The surface covered by the binder is a patch of strands and loops, with a helix at its edge, on a peptidoglycan binding-like domain-containing protein from Stappiaceae. The binder is a nanobody. Every structure and binding outcome here is computed, not measured.

Target sequence, possibly one domain of the protein: MSAVFAMNLVPLAAQEACEPVVLPPGENQVVISGEAPPRSPVCYLLEGREGDALHLRLLGAGNTMFTVVGVIDARIDYRFLMEGKSYEIHITQMLQSDDPEPFRLRLTISGGKESGLLLLRDPIAIRRLQSVLGTLGYDPGPVDGIFGGKSRAALAEFLNEHDIGLPPLPTEAAMQALTDTLNRLAARLDQAKAEREFRLKALS

Starting nanobody: EVQLVESGGGLVQTGDSLRLSCAASGSISGPSVVAWFRQAPGKQRELVARVFLQYPPYYADFAKVRFTISRDTAKQTVYLQMSSLRPEDTAVYYCAVGIRLRSYWGQGTQVTVSS

In silico complex, binder last:
């Protein structure tokens, strides 16, 4: 009965099919401008090519967020490796307002190899990823080169805590994010040590 | 169904500090966004600060240096630490929380900053 009502009347929330995304000829990037209504999503449909990487980013400091159906909920920056299928992208308001909220969504499509989103296959590389997670204070489980449930959970926790829009998968991009974070921590520790030594010498 | 209750408002002098709290009643599943807004008499409601997921907080220009938003997820409480208060900060302060596609607003707490 509710499905019949939605099909015969077009309520605001159950409107027409998602708007297709078309990249300009020869371009790998498009910026979509629009307005997110107070109580419903705006949706777009992107045809994915197997092995291409998609990067979504909402530009500016607006009151909107996106969801890629079946991939990720409620983000403002995310990238992942596509399959050969259609993707629904929903734009919604973060906090409901009575007015439409403007947004600009940047979509960038690149090759999988250039993206760093291909899975690491080498057990040595996976052990390194697990070891860096452990050094940063996350529990990856055994450092054994087998990316299991504990490794996935540890990586997911790291990505969420550091505001990194990547899937929790053992990829070169994930390893780079871990390494960058470790390097920033090491630099802060070196600065703290130098400040303590300066103070100690000043006392002599 | 979620209700938000702000507290910590009051009358203070220029230069004082004040901490606002926003407690959620009822059970909530980790909100996607928490925010503070304010509304001075005769003016439109304006954003003060917002935290979306784990991203760094966003602050309005007037708040960037003097105010800090934070939350305690275990207590389901959101805070706004205000320092170096000025008369132009006088307003009713509201907290807001977004969960999925729903937004919840508190009733507001008055902050009055005297000269």
């Amino acid at each position: 009965m509710s499905a019949v009502f939605a099909m015969n009347l077009v309520p605001l929330a159950a409107q027409e099919a998602c708007e297709p995304v078309v990249l300009p000829p020869g371009e790998n990037q498009v910026v979509i401008s629009g307005e997110a209504p107070p109580r419903s999503p705006v949706c777009y449909l992107l045809e994915g090519r197997e092995g291409d990487a998609l990067h979504l980013r909402l530009l500016g400091a607006g009151n909107t967020m996106f969801t890629v159906v079946g991939v990720i909920d409620a983000r403002i920056d995310y990238r992942f490796l596509m399959e050969g299928k259609s993707y629904e992208i929903h734009i919604t308001q973060m906090l409901q307002s009575d007015d439409p909220e403007p947004f600009r969504l940047r979509l960038t499509i690149s090759g999988g190899k250039e993206s760093g989103l291909l899975l690491l296959r080498d057990p040595i590389a996976i052990r390194r990823l697990q070891s860096v997670l452990g050094t940063l204070g996350y529990d990856p489980g055994p450092v054994d080169g087998i990316f299991g449930g504990k490794s996935r959970a540890a990586l997911a926790e790291f990505l969420n805590e550091h505001d990194i829009g990547l899937p929790p998968l053992p990829t070169e991009a994930a390893m780079q994010a871990l390494t960058d974070t470790l390097n920033r921590l090491a630099a802060r520790l070196d600065q703290a040590k130098a400040e303590r030594e300066f103070r100690l010498k000043a006392l002599s | 169904e979620v209700q938000l209750v702000e507290s910590g408002g009051g009358l203070v002098q220029t230069g004082d500090s004040l901490r606002l709290s926003c407690a959620a009643s009822g059970s909530i599943s980790g909100p996607s966004v928490v925010a503070w807004f304010r509304q001075a008499p005769g003016k439109q409601r304006e954003l003060v600060a917002r935290v979306f997921l784990q991203y760094p907080p966003y602050y309005a220009d007037f708040a960037k240096v003097r105010f800090t938003i934070s939350r305690d997820t275990a207590k389901q409480t959101v805070y706004l630490q205000m320092s170096s208060l000025r008369p132009e900060d006088t307003a009713v302060y509201y907290c807001a929380v977004g969960i999925r596609l729903r937004s919840y607003w508190g009733q507001g707490t008055q902050v009055t900053v005297s000269s």

Numbering is sequential along each chain, not by an antibody scheme. Each mutant is built on the best design so far and compared with it.

The first mutant is Y to W at position 58, in CDR2, where the tyrosine rests against target A61. If the binder takes on this substitution, its engagement with the target is expected to be impaired. No reliable bound structure emerges. The larger ring may be hard to accommodate beside the target's loop. Y58 stays.

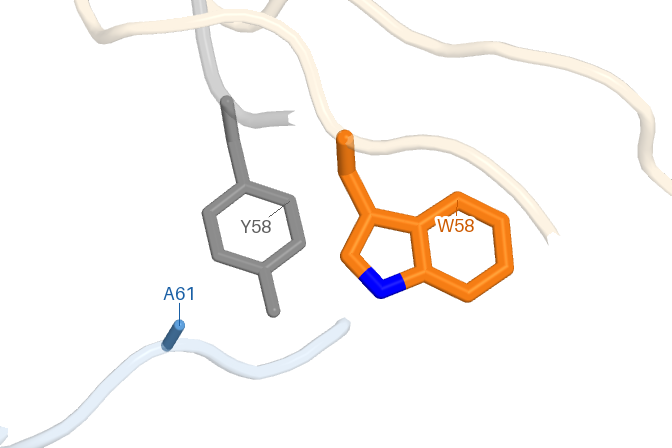
Y to W at position 58 near target A61, with the old side chain gray, the new one orange and target residues blue. Throughout, dashed lines are the polar contacts of just the one model drawn; the text counts only contacts that most of the models share.

Next is Y to I at position 55, a CDR2 residue that lies against target I76 and D163. Under this substitution, predicted affinity goes down, and the binder cannot be placed with confidence. Isoleucine is hydrophobic but perhaps lacks the reach and flat face needed to span these residues. Y55 is retained.

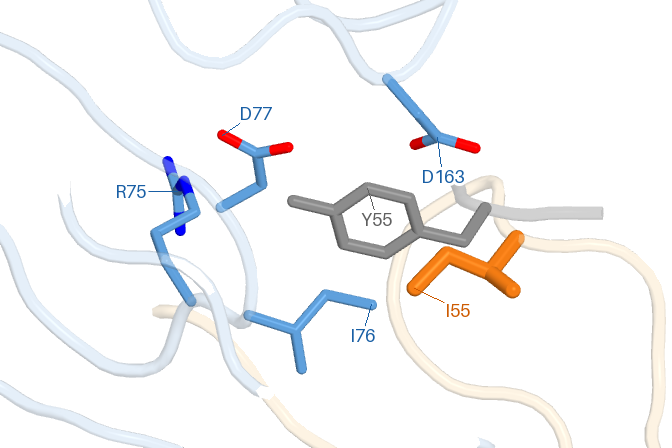
Y to I at position 55, with target R75, I76, D77 and D163.

A to P at position 35 changes a CDR1 residue that only grazes target L95. For this mutant, the interface is predicted to bind far worse, and its geometry is uncertain. Proline has no backbone NH and restricts the chain's angles, so the cost may lie in the nanobody's own fold. A35 stays.

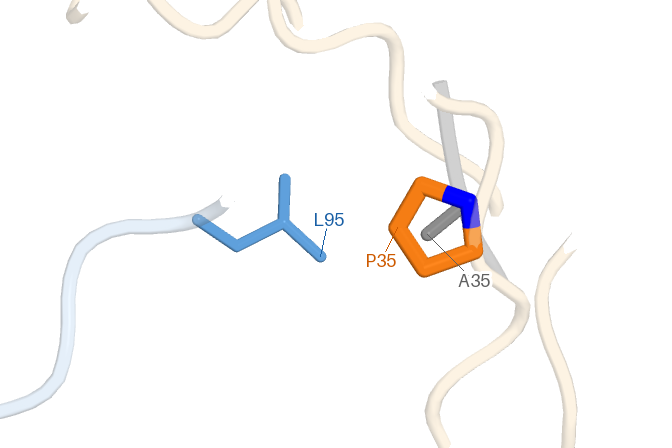
A to P at position 35, with target L95.

The next entry is S to M at position 32, in CDR1, where serine just brushes target A74. Predicted verdict: an improved binder. M32 settles against A74, and binder Q54 gains contact with target E161. A longer nonpolar side chain plausibly covers the alanine's methyl group better. This mutant becomes the best design so far.

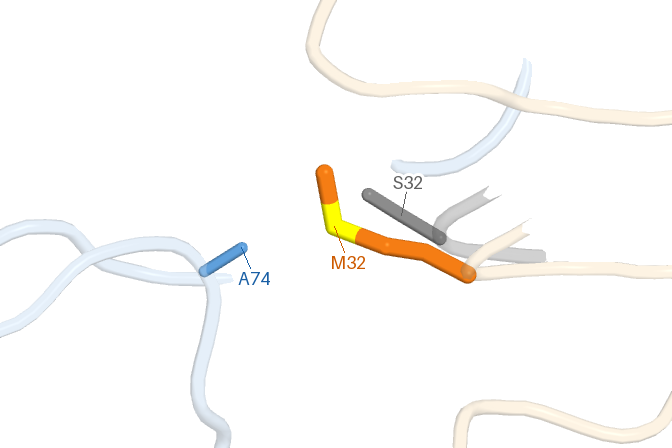
S to M at position 32, with target A74.

Q to E at position 54 alters a CDR2 residue touching target E161 and D163. After this substitution, the binder is predicted to bind about as before. E54 leaves E161 but stays against D163, hydrogen bonding to it through the binder's backbone. That bond may offset the cost of a negative charge near acidic residues. Q54 is kept.

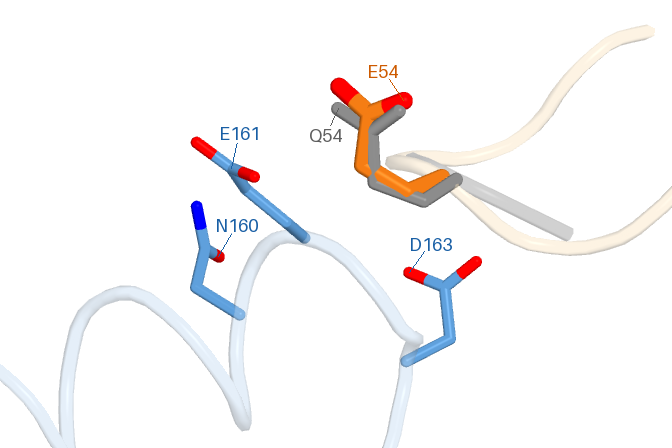
Q to E at position 54, with target N160, E161 and D163.

G to N at position 98 adds a side chain in CDR3, where glycine skims target M94 and L95. With this substitution, engagement is expected to be impaired. N98 contacts both and hydrogen bonds to the M94 backbone, while binder P31, A35 and R50 pick up contacts. However, binder R50 and S103 lose their bonds to the backbones of target A61 and Q96, and M32 leaves target A74. The new bond seems to cost more than it brings, and G98 stays.

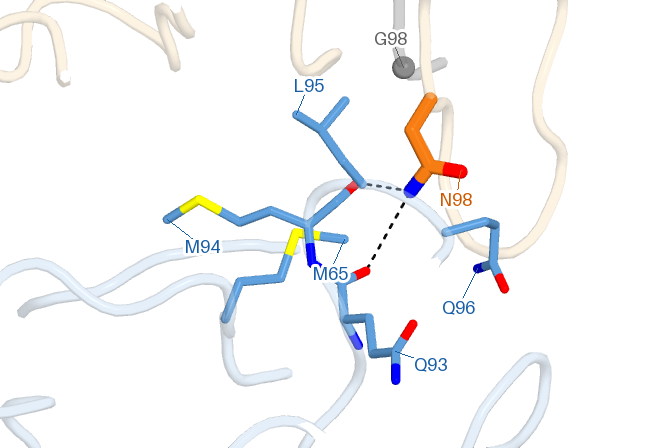
G to N at position 98, with target M65, M94, L95 and Q96.

V to A at position 33 trims a CDR1 side chain seated on target M94 and L95. Predicted affinity holds steady. A33 still reaches both, suggesting that a methyl group suffices here. Binder F52 replaces M32 against target A74, and binder S103 moves against target Q96. V33 remains.

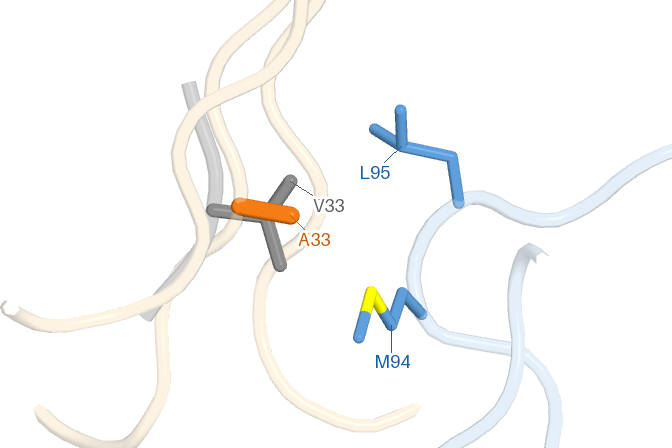
V to A at position 33, with target M94 and L95.

Next comes S to K at position 103, a CDR3 residue hydrogen bonded to the backbone of target Q96. The modelled interface binds no differently. K103 keeps that bond and lies along L95 and Q96. Gains and losses elsewhere may cancel: binder R50 reaches target N63, for instance, while binder V33 leaves target L95. S103 stays.

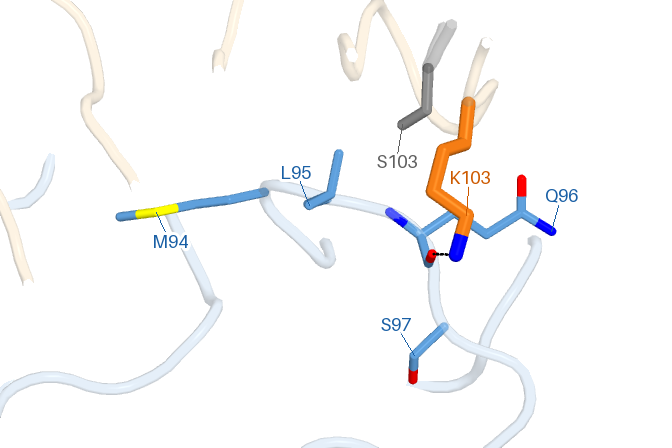
S to K at position 103, with target M94, L95, Q96 and S97.

R to Y at position 50 replaces the CDR2 arginine that hydrogen bonds to the backbone of target A61 and G62. The predicted verdict is a severely impaired binder, with no dependable placement. Arginine offers backbone carbonyls several donors on a flexible stalk, which a rigid ring with one hydroxyl probably cannot imitate. R50 is kept.

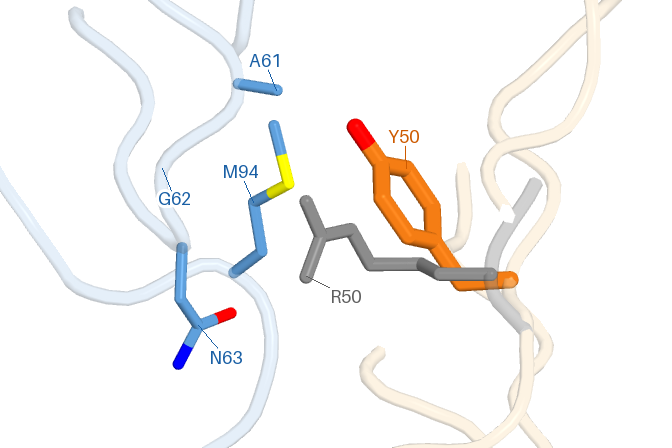
R to Y at position 50, laid onto the earlier design's pose, with target A61, G62, N63 and M94.

F to M at position 52 changes a CDR2 ring nestled among target M65, R75, I76 and M94. Afterward, the binder is expected to bind much more loosely, and its position is uncertain. Methionine is similarly nonpolar, but its flexible chain may fill this hollow less well than a flat ring. F52 stays.

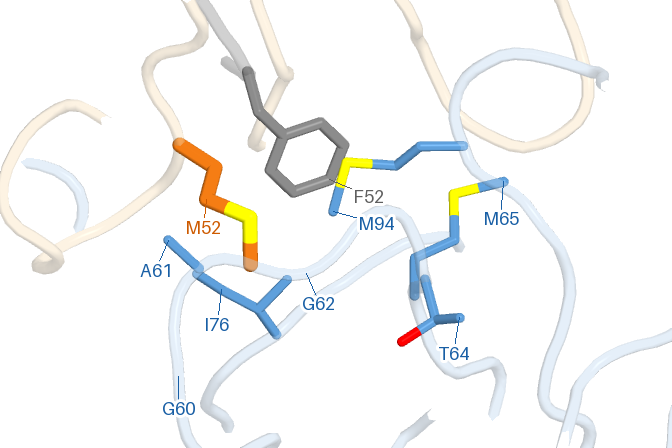
F to M at position 52, with target residues including M65, I76 and M94.

Y to V at position 55 returns to the tyrosine against target I76 and D163, whose backbone now also hydrogen bonds to D163. If the binder takes on valine, its engagement is predicted to be greatly impaired. No trustworthy complex results. Like isoleucine, valine branches close to the backbone and probably cannot cover the ring's footprint. Y55 stays.

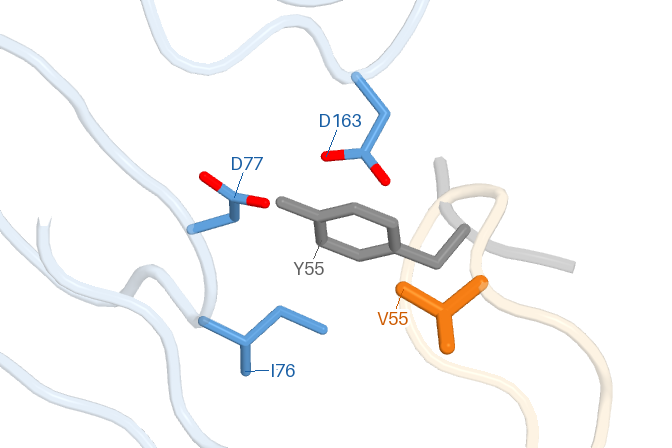
Y to V at position 55, with target I76, D77 and D163.

F to L at position 52 revisits the ring among target M65, R75, I76 and M94. Predicted affinity goes down sharply, without a convincing bound arrangement. Taken with methionine, leucine suggests that hydrophobicity alone is insufficient and that aromatic size and shape matter. F52 remains.

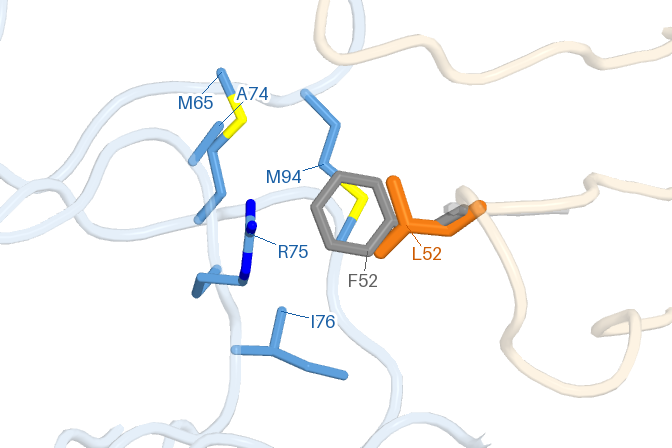
F to L at position 52, laid onto the earlier design's pose, with target M65, A74, R75, I76 and M94.

R to Y at position 100 changes a CDR3 residue in light contact with target M65 and D73. This mutant is predicted to bind worse. Y100 hydrogen bonds to target H90 and touches T92. Binder P31 replaces M32 at target A74, and binder R50 loses its bond to the target's A61 backbone. Removing a positive charge near D73 may also contribute. R100 stays.

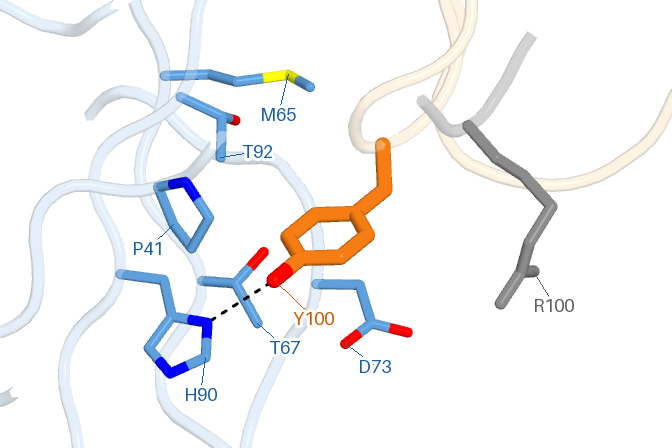
R to Y at position 100, with target M65, D73, H90 and T92.

The next entry is Y to E at position 58, again the tyrosine against target A61. Predicted verdict: a greatly impaired binder. The model finds no secure placement. A carboxylate may pay heavily for shedding water beside an alanine that offers no compensating charge. Y58 is retained.

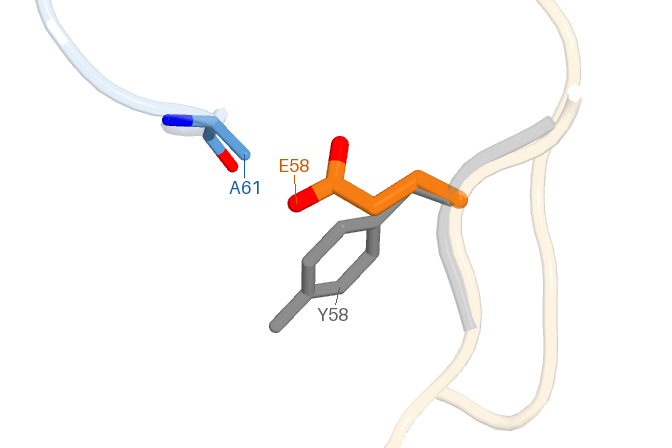
Y to E at position 58, laid onto the earlier design's pose, with target A61.

Q to N at position 54 shortens the side chain touching target E161 and D163. After this substitution, the binder is predicted to bind more tightly. N54 hydrogen bonds to the backbone of target N160. The shorter amide may meet this helix more neatly than glutamine or glutamate does, without adding negative charge. This mutant, carrying M32 and N54, is now the best design so far.

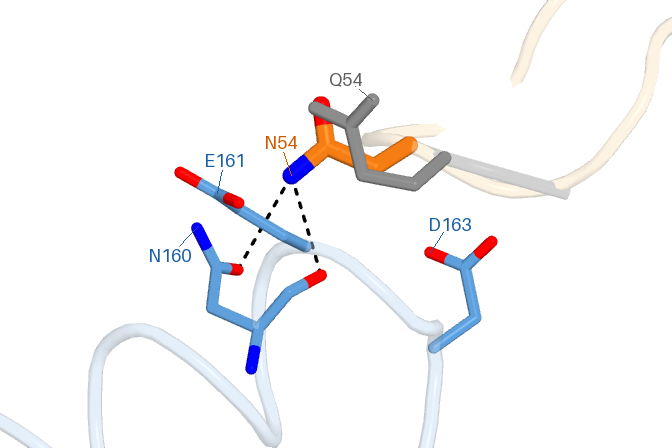
Q to N at position 54, with target N160, E161 and D163.

R to K at position 50 keeps the charge of the residue bonded to the backbone of target A61 and G62. With lysine, engagement is expected to be severely impaired, and the docking is unreliable. Since tyrosine also fares badly, the position seems to need arginine's reach and broad, flat guanidinium group, beyond charge alone. R50 stays.

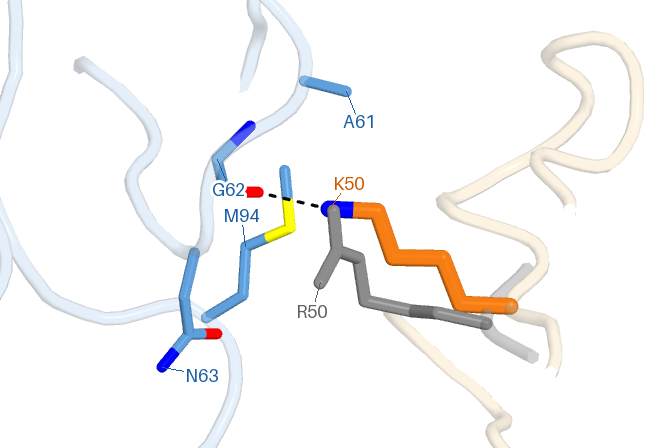
R to K at position 50, with target A61, G62, N63 and M94.

Y to A at position 58 removes the ring resting on target A61. Under this substitution, predicted affinity goes up. A58 still touches A61, and the binder's framework joins in, with L47 against target A61 and G62 and F37 against target N63. Binder M32 leaves target A74, binder L101 leaves target T92, and R50 loses its bond to the A61 backbone. A small, uncharged residue may allow a closer approach than tyrosine, tryptophan or glutamate. A58 joins M32 and N54 in the best design so far.

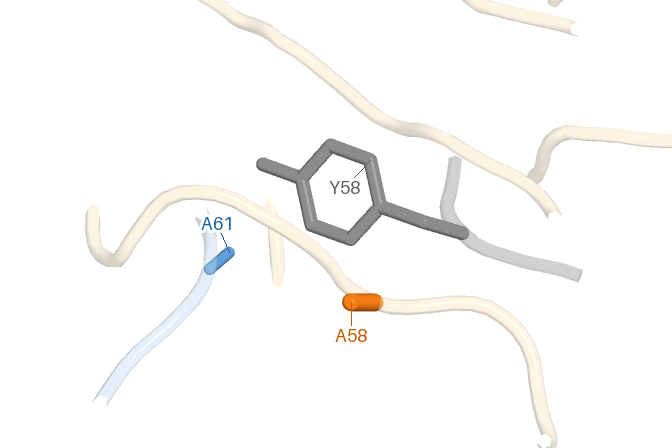
Y to A at position 58, with target A61.

G to N at position 98 is tried on this new background, where glycine only brushes target L95. The modelled interface binds no differently. N98 again hydrogen bonds to the backbone of target M94, while binder M32 reaches target M65 and binder N54 touches target D163. Binder I99 and R100 leave M65, and R100 loses its salt bridge to target D73. In both backgrounds, the added bond seems to be paid for elsewhere. G98 stays.

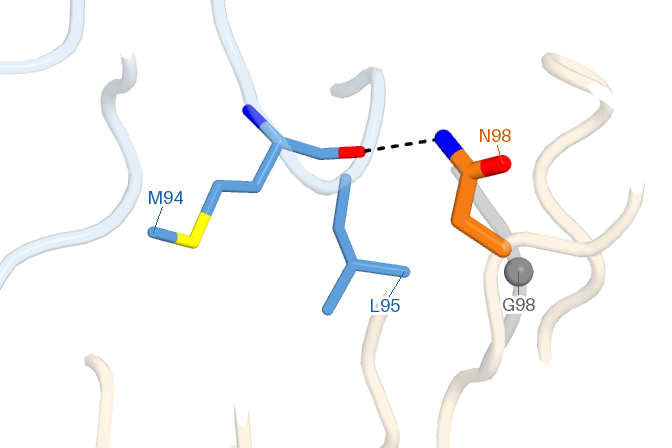
G to N at position 98, with target M94 and L95.

The best design overall carries S to M at position 32, Q to N at position 54 and Y to A at position 58. It is predicted to bind far better than the start, with moderate confidence in the modelled interface.

Final nanobody: EVQLVESGGGLVQTGDSLRLSCAASGSISGPMVVAWFRQAPGKQRELVARVFLNYPPAYADFAKVRFTISRDTAKQTVYLQMSSLRPEDTAVYYCAVGIRLRSYWGQGTQVTVSS

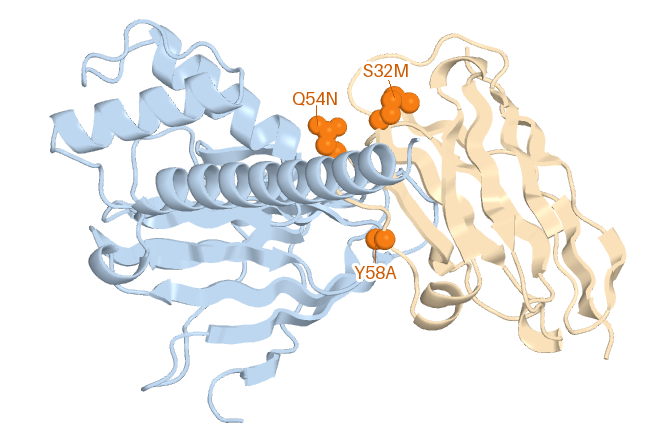
The whole final complex, with the target pale blue, the binder pale orange and side chains that differ from the start as orange spheres.

The predictions favor a binder anchored by CDR2, with aromatic F52 against target R75, I76 and M94, aromatic Y55 against target I76 and D163, and arginine at position 50, which finishes against target M94. Binder V33, F37 and A96 give target L95 nonpolar cover. CDR3 adds positively charged R100 opposite target D73, while binder S103 and W105 hydrogen bond to the target's Q96 backbone.

Around this core, the models prefer a short neutral amide at binder position 54 and a small, uncharged residue at 58, which appears to let the framework reach target A61 to N63. Methionine is favored at 32, although its contact with target A74 does not persist and so cannot fully explain its value. Binder position 33 tolerates alanine, and 103 tolerates lysine.

The predictions argue against aliphatic replacements at binder positions 52 and 55, lysine or tyrosine at 50, tryptophan or glutamate at 58, proline at 35 and tyrosine at 100. They also give no reason to replace G98 with asparagine, whose new hydrogen bond comes with the loss of existing contacts.